Scientist: A methionine sits in the middle of this site, on a helix bordered by charged residues. The target is a GAF domain-containing protein from Cohnella: MVLARESVERELSALRELLEVDVAAVSWKRARDRQWEWWAASGCRDERFRTLSIRMGRGIEGTVPRIGRSLVIDVEHPNGSRQREESALMHVEQLMSAIACPILVQDVPQGVLLAGTREDRVFSREQLQRTQLAAAMIGQWAEDAQTALADEVVRPTDN

The starting design is a 65-residue minibinder: MDLIRIFREAYREFRKDHPDFPVHSTVDFQNKVLEFIDQLPEGTSEEEVRARLREFLEELRRARQ

Here is the predicted structure of the unmutated complex.
Amino acid sequence: MVLARESVERELSALRELLEVDVAAVSWKRARDRQWEWWAASGCRDERFRTLSIRMGRGIEGTVPRIGRSLVIDVEHPNGSRQREESALMHVEQLMSAIACPILVQDVPQGVLLAGTREDRVFSREQLQRTQLAAAMIGQWAEDAQTALADEVVRPTDN
Amino acid sequence: MDLIRIFREAYREFRKDHPDFPVHSTVDFQNKVLEFIDQLPEGTSEEEVRARLREFLEELRRARQ
Repeated sequence: MVLARESVERELSALRELLEVDVAAVSWKRARDRQWEWWAASGCRDERFRTLSIRMGRGIEGTVPRIGRSLVIDVEHPNGSRQREESALMHVEQLMSAIACPILVQDVPQGVLLAGTREDRVFSREQLQRTQLAAAMIGQWAEDAQTALADEVVRPTDN
Repeated sequence: MDLIRIFREAYREFRKDHPDFPVHSTVDFQNKVLEFIDQLPEGTSEEEVRARLREFLEELRRARQ
């Protein structure tokens, strides 16, 4: 992960306030073993999110990167009950409703941005659009960082 | 029409042409993008949306100079 976690968490806190949601979180595909992890979050009640497994194809966090499209879990999406029941994050943080958007890097899903509430509510079109824009901007951050490392700078050898 | 996809693609191309343009997502930037989207005439073609997006991004870049 070439992004600074603290910078992403600041953006997540701003997004959480803007959307009026309880939790905003980013999952990311680790380069070393290609496993997905919840990498950054704002609004969680504790640090358990860091230890949660993400299984491809299961729950909203495993489905979104598989299909490459956003999903919404709320009262108007009854198929979302299975996605909620299969989500370790939504269980641990007691989230009832969520938006999850893929974070695309070079047009490939490399992360997921999730915004979730502990209330069962319907998200507006604007809340979905803002979440999608935030995911797009985080993806562009990652693209810019990868391009700078690949094209112009001798990779630092220090740790 | 998938306006977020069109935005992402246009923004990527704009960043290639203007690497000094700030990349950071902020509340102000999102507000400006949503205002742009809301002001698009109904029936605007994808090609015209992309042209208007480039102009919009250029205006934001100049405002930060």

Colleague: The structures and binding outcomes are all computed, not measured. That methionine is Met137. Residues numbered above 100 are the target's, and lower ones are the binder's unless stated otherwise. Each candidate is compared with the reference, the best design so far.

Scientist: Take arginine 8 to tyrosine and leucine 34 to histidine. Arg8 forms a salt bridge with Asp107, and Leu34 lies against Glu126, Gln129, Arg130 and Leu133. Does this candidate lose predicted affinity?

Colleague: Yes, a great deal. Tyr8 touches Ala136 and His34 only Arg130. Losing either the charge pair or the cover over Leu133 could explain it.

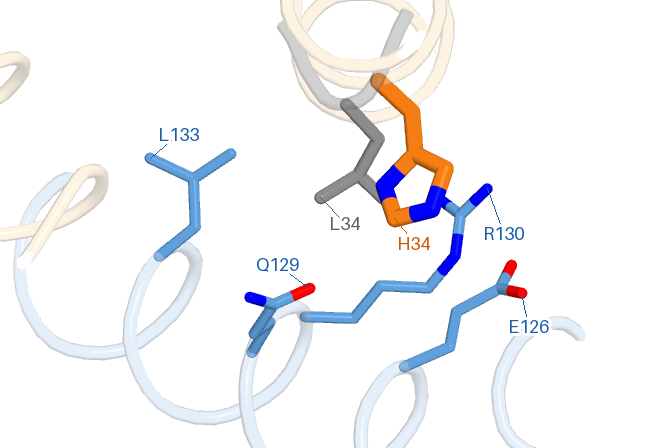
Leucine 34 to histidine beside Glu126, Gln129, Arg130 and Leu133, with the old side chain gray, the new one orange and target residues blue. In every panel, a dashed line is a polar contact in that particular model; the text counts only contacts that most of the models share.

Scientist: Arg12 pairs with Asp107 and Glu143. In the loop, Val23 touches Trp141 and Ser25 grazes the target's Glu11. Is arginine 12 to phenylalanine, valine 23 to threonine and serine 25 to proline an upgrade?

Colleague: No, a large predicted downgrade. Phe12 rests on Gln140 and Glu143, Thr23 on Asp144, and Pro25 on Met137 and Trp141. That packing probably cannot replace Arg12's salt bridges.

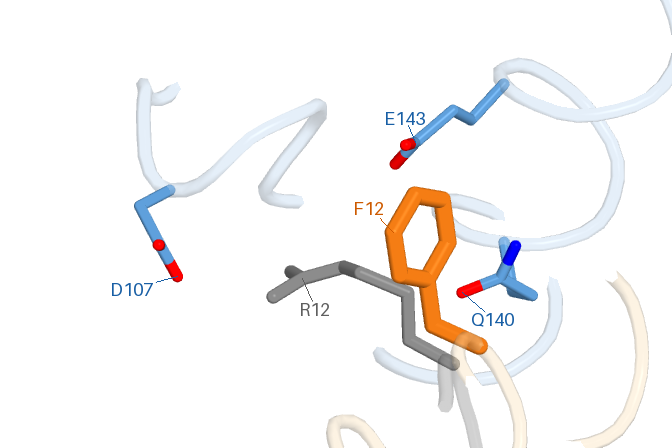
Arginine 12 to phenylalanine, with Asp107, Gln140 and Glu143.

Scientist: On the second helix, Gln30 hydrogen-bonds to Arg130's backbone, while Glu35 has no steady contact. If glutamine 30 to glutamate and glutamate 35 to alanine were the only differences, would predicted binding remain the same?

Colleague: No, it would increase, so this becomes the reference. Glu30 lies against Leu133 and Met137, presumably using its hydrocarbon stem. Neither substitution is tested alone.

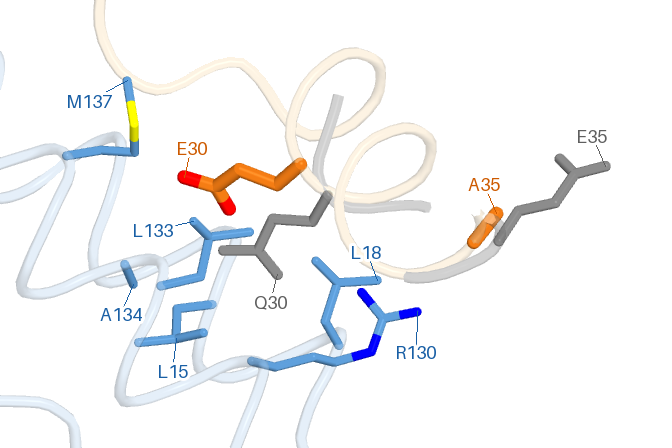
Glutamine 30 to glutamate and glutamate 35 to alanine, with Arg130, Leu133 and Met137.

Scientist: Arg15 pairs with Asp144, Val27 touches the target's Leu18, and Leu3 and Pro22 make no lasting contact. Tell me if leucine 3 to tyrosine, arginine 15 to lysine, proline 22 to valine and valine 27 to threonine compromise binding.

Colleague: They don't; predicted binding strengthens, and all four carry forward. Lys15 keeps the salt bridge and adds packing on Gln140, which may help. Thr27 holds the old contact, Tyr3 brushes Gln129, and Arg8 now reaches Leu104.

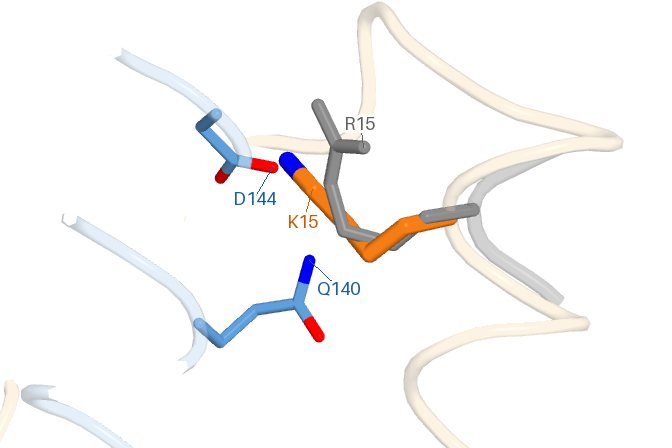
Arginine 15 to lysine, with Gln140 and Asp144.

Scientist: Now tyrosine 3 to glutamate, phenylalanine 29 to tryptophan and glutamate 30 to lysine. Tyr3 brushes Gln129, Phe29 touches Met137, and Glu30 spans Leu133 and Met137. Is affinity lost?

Colleague: Yes, heavily, in the prediction. Trp29 and Lys30 touch Met137, but the binder shifts: Phe7 and position 30 leave Leu133, and Tyr11 leaves Met137. The bulkier side chains may disturb the fit.

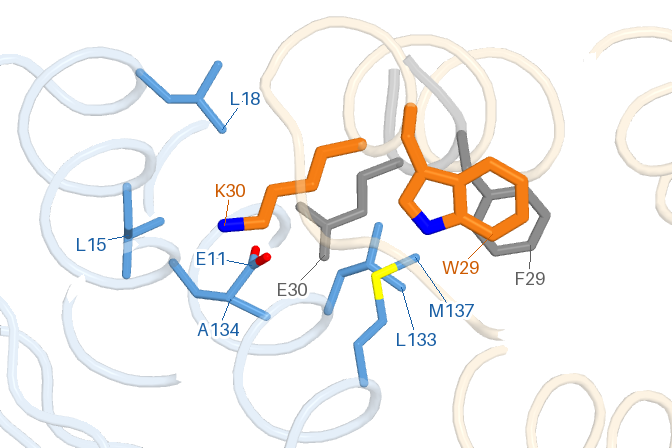
Glutamate 30 to lysine and phenylalanine 29 to tryptophan, with Leu133, Ala134 and Met137.

Scientist: Thr27 meets the target's Leu18, Val33 meets Leu133, and Leu34 covers Gln129, Arg130 and Leu133. Is threonine 27 to glutamine, valine 33 to phenylalanine and leucine 34 to isoleucine an upgrade?

Colleague: No, a steep modelled downgrade. Gln27 and Phe33 keep those partners, but Ile34 retains only Gln129, and Glu30 leaves Met137. Isoleucine branches nearer the backbone and may reach less well.

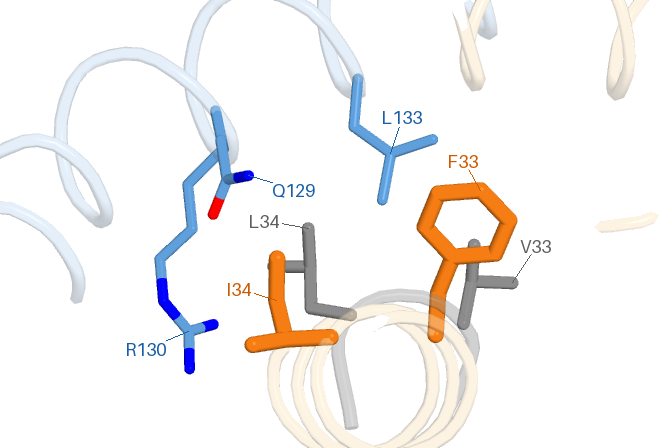
Leucine 34 to isoleucine and valine 33 to phenylalanine, with Gln129, Arg130 and Leu133.

Scientist: Consider phenylalanine 7 to tyrosine, arginine 12 to glutamine and leucine 34 to isoleucine. Phe7 and Leu34 both touch Leu133, and Arg12 pairs with Asp107 and Glu143. Would predicted binding stay the same?

Colleague: No, it would fall sharply. The binder moves, and although Tyr7 stays on Leu133, Ile34 again misses it. Neutral Gln12 only skims Asp107 and Gln140, so lost charge pairing probably contributes.

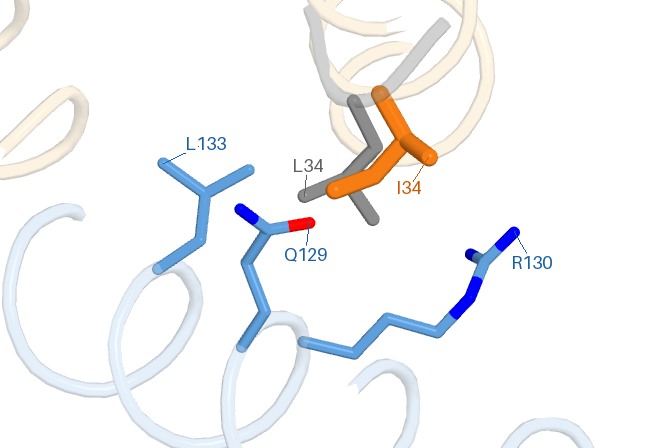
Leucine 34 to isoleucine, with Gln129, Arg130 and Leu133.

Scientist: Arg8 contacts Leu104, Ala136 and Asp107, Thr26 the target's Glu11 and Trp141, and Phe29 Met137. Tell me if arginine 8 to phenylalanine, threonine 26 to tryptophan and phenylalanine 29 to isoleucine compromise binding.

Colleague: Yes, predicted binding suffers badly. Phe8 and Trp26 pack widely and Ile29 keeps Met137, but the binder shifts and neither position 8 nor Arg12 pairs with Asp107. Extra hydrophobic contact apparently doesn't compensate.

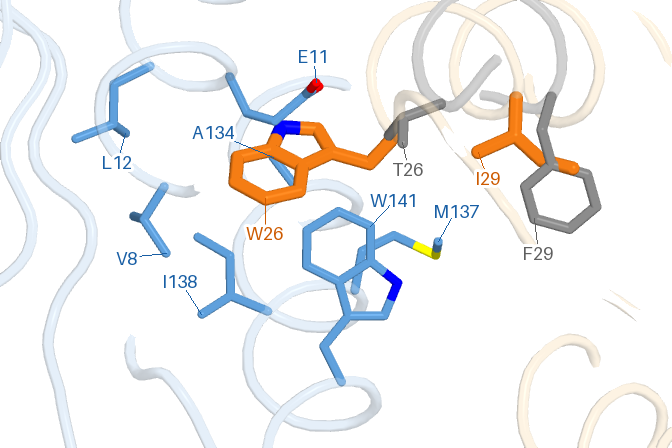
Threonine 26 to tryptophan and phenylalanine 29 to isoleucine, with the target's Glu11, Met137, Ile138 and Trp141.

Scientist: Arg12 holds Asp107 and Glu143, and Glu30 lies on Leu133 and Met137. Does arginine 12 to glutamine with glutamate 30 to lysine cost affinity?

Colleague: Yes, the predicted loss is large. No reliable binding arrangement emerges, so new contacts can't be read. Removing the positive charge facing those acids is a plausible cause.

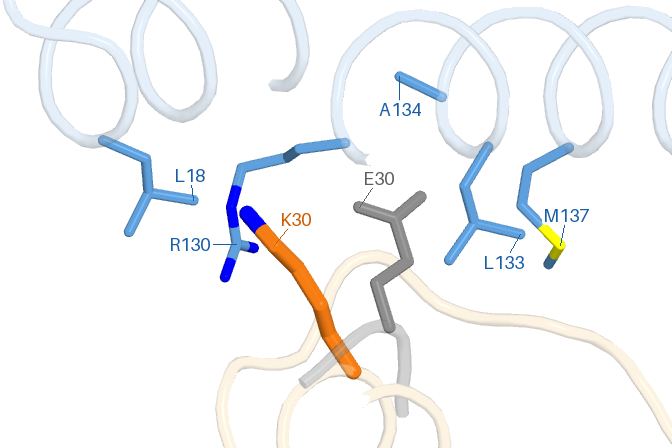
Glutamate 30 to lysine, overlaid on the reference pose, with Arg130, Leu133 and Met137.

Scientist: Is valine 23 to proline with glutamate 30 to lysine an upgrade? Val23 now has no steady partner, and Glu30 has Leu133 and Met137.

Colleague: No, a predicted downgrade, though milder. Lys30 keeps both partners and even gains a salt bridge to the target's Glu11, while Pro23 stays clear. The contacts don't explain the loss.

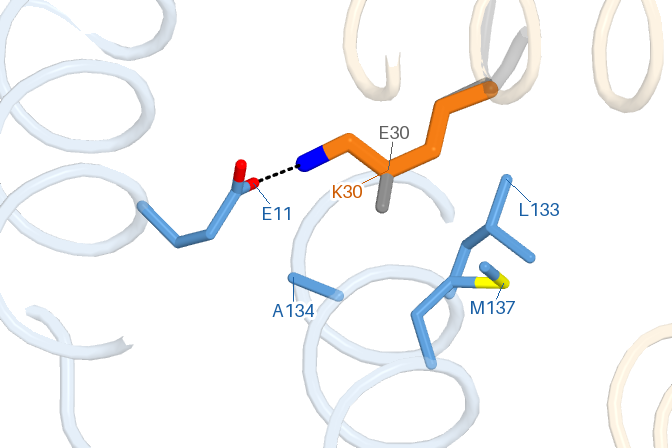
Glutamate 30 to lysine, with the target's Glu11, Leu133 and Met137.

Scientist: Take aspartate 17 to lysine, aspartate 38 to alanine and arginine 64 to glutamine, one on each helix and none in steady contact. Would predicted binding be unchanged?

Colleague: No, it would rise, making this the reference. The new residues also stay off the target, so contacts offer no explanation. A more positive binder might suit the site's acidic edge, or its helices might be steadier.

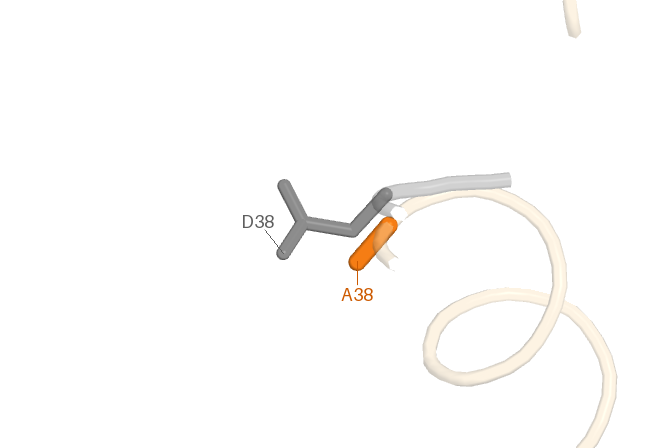
Aspartate 38 to alanine, with no target residue near enough to draw.

Scientist: Ile4 touches Gln129, Gln132 and Leu133. Phe29 and Glu30 touch Met137, and Asn31 hydrogen-bonds to Arg130. Tell me if isoleucine 4 to leucine, phenylalanine 29 to glycine, glutamate 30 to aspartate and asparagine 31 to serine compromise binding.

Colleague: Yes, severely in the model, which finds no convincing placement. Shortening three neighbours probably strips away packing, and glycine may loosen the helix.

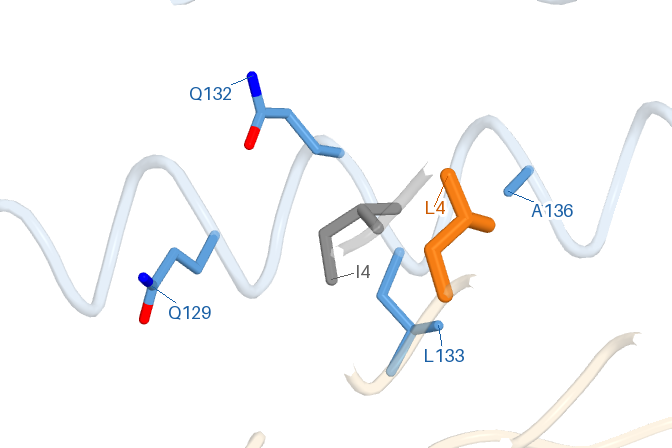
Isoleucine 4 to leucine, with Gln129, Gln132, Leu133 and Ala136.

Scientist: Now isoleucine 4 to leucine, threonine 26 to serine, glutamate 30 to glutamine and glutamate 48 to threonine. Ile4 and Glu30 share Leu133, Thr26 touches the target's Glu11, and Glu48 has no partner. Is affinity lost?

Colleague: Yes, predicted affinity drops steeply. Leu4 keeps only Gln132, Ser26 barely holds its contact, and Gln30 trades Met137 for a hydrogen bond to Arg130. Phe7 leaves Leu133 and Tyr11 leaves Met137, suggesting a less snug centre.

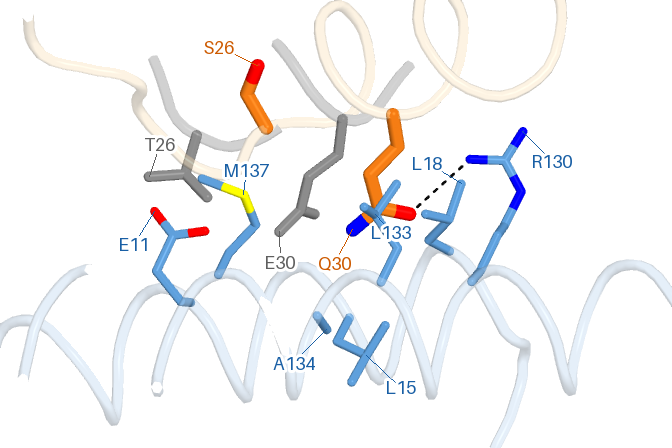
Glutamate 30 to glutamine and threonine 26 to serine, with the target's Glu11, Arg130, Leu133 and Met137.

Scientist: Ile4 and Phe7 flank Leu133, and Lys15 contacts Gln140 and Asp144. Is isoleucine 4 to alanine, phenylalanine 7 to alanine and lysine 15 to tyrosine an upgrade?

Colleague: No, a major predicted downgrade, with no trustworthy complex. The alanines are likely too small to cover Leu133, and tyrosine cannot form the salt bridge.

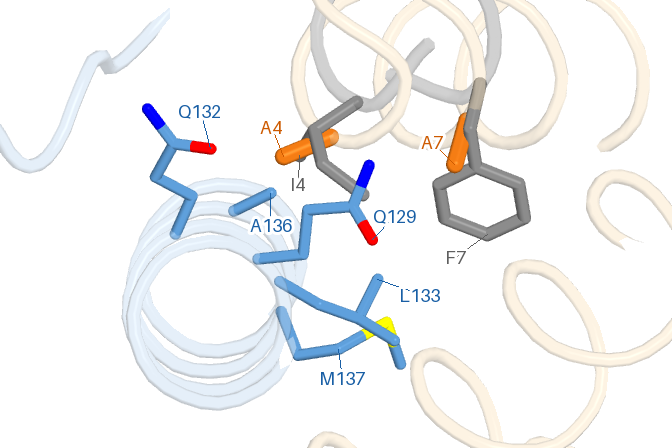
Isoleucine 4 to alanine and phenylalanine 7 to alanine, overlaid on the reference pose, with Gln132, Leu133 and Met137.

Scientist: Phe7, Glu30 and Leu34 all touch Leu133. With phenylalanine 7 to methionine, glutamate 30 to glutamine and leucine 34 to glutamate, would predicted binding hold steady?

Colleague: No, it would decrease greatly. Met7 keeps Leu133, but Gln30 loses Met137. Glu34 pairs with Arg130 yet gives up Leu133 and sits near Glu126, where like charges probably repel.

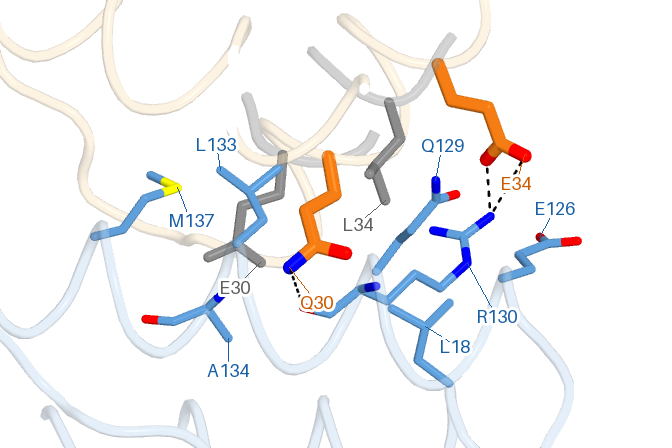
Glutamate 30 to glutamine and leucine 34 to glutamate, with Glu126, Arg130, Leu133 and Met137.

Scientist: Phe7 touches Leu133, Arg8 pairs with Asp107, Lys15 with Asp144, and Thr26 meets the target's Glu11. Tell me if phenylalanine 7 to tyrosine, arginine 8 to lysine, lysine 15 to histidine and threonine 26 to serine compromise binding.

Colleague: Yes, predicted binding is far weaker. Tyr7 and Ser26 make hydrogen bonds, but Lys8 touches only Ala136 and His15 merely rests on Asp144. The missing salt bridges may matter more; even positively charged lysine misses Asp107.

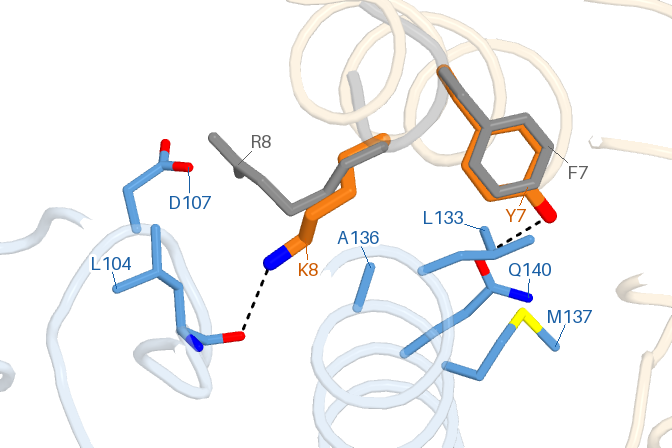
Arginine 8 to lysine and phenylalanine 7 to tyrosine, with Asp107, Leu133, Ala136 and Gln140.

Scientist: Arg12 contacts Gln106, Asp107 and Glu143, and Glu30 contacts Leu133 and Met137. Does arginine 12 to asparagine with glutamate 30 to tyrosine lose affinity?

Colleague: Yes, the computed loss is large, and the binder's position is uncertain. Asparagine is short and neutral, and tyrosine may crowd the target helix.

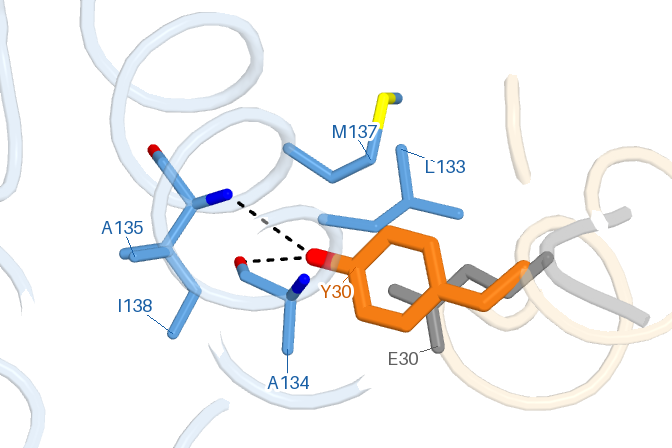
Glutamate 30 to tyrosine, with Leu133, Ala134, Met137 and Ile138.

Scientist: Which design is best overall?

Colleague: The reference that gained Lys17, Ala38 and Gln64, on top of Glu30, Ala35, Tyr3, Lys15, Val22 and Thr27. It has a confidently modelled interface and is predicted to bind far better than the start: MDYIRIFREAYREFKKKHPDFVVHSTTDFENKVLAFIAQLPEGTSEEEVRARLREFLEELRRAQQ

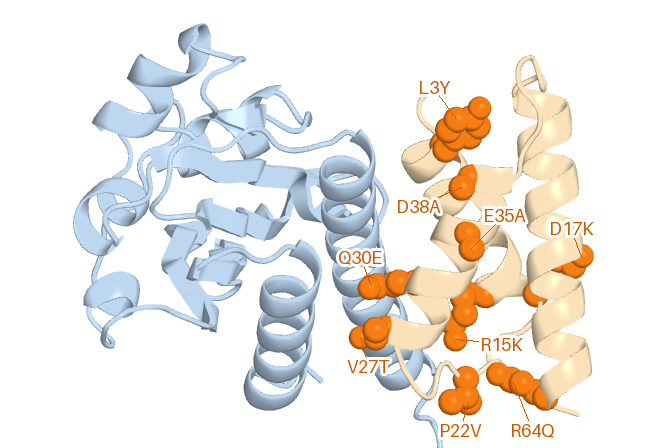
The final complex, with the target pale blue, the binder pale orange and side chains differing from the start as orange spheres.

Scientist: So what does this target want?

Colleague: The predictions favor a closely packed centre with positive charges along one edge. Hydrophobic Ile4, Phe7, Val33 and Leu34 surround Leu133, while aromatic Tyr11 and Phe29 cover Met137, and Glu30 spans both. Arg8 and Arg12 pair with Asp107, Arg12 also with Glu143, and Lys15 with Asp144. Asn31 hydrogen-bonds to Arg130, and small Thr26 meets the target's Glu11.

They disfavor neutral residues at 8, 12 or 15, lysine at 8, replacing Leu34 or Glu30, and markedly shrinking or enlarging the central side chains. Because substitutions come in groups, these preferences are inferences, and an added contact alone is no guarantee of better predicted binding.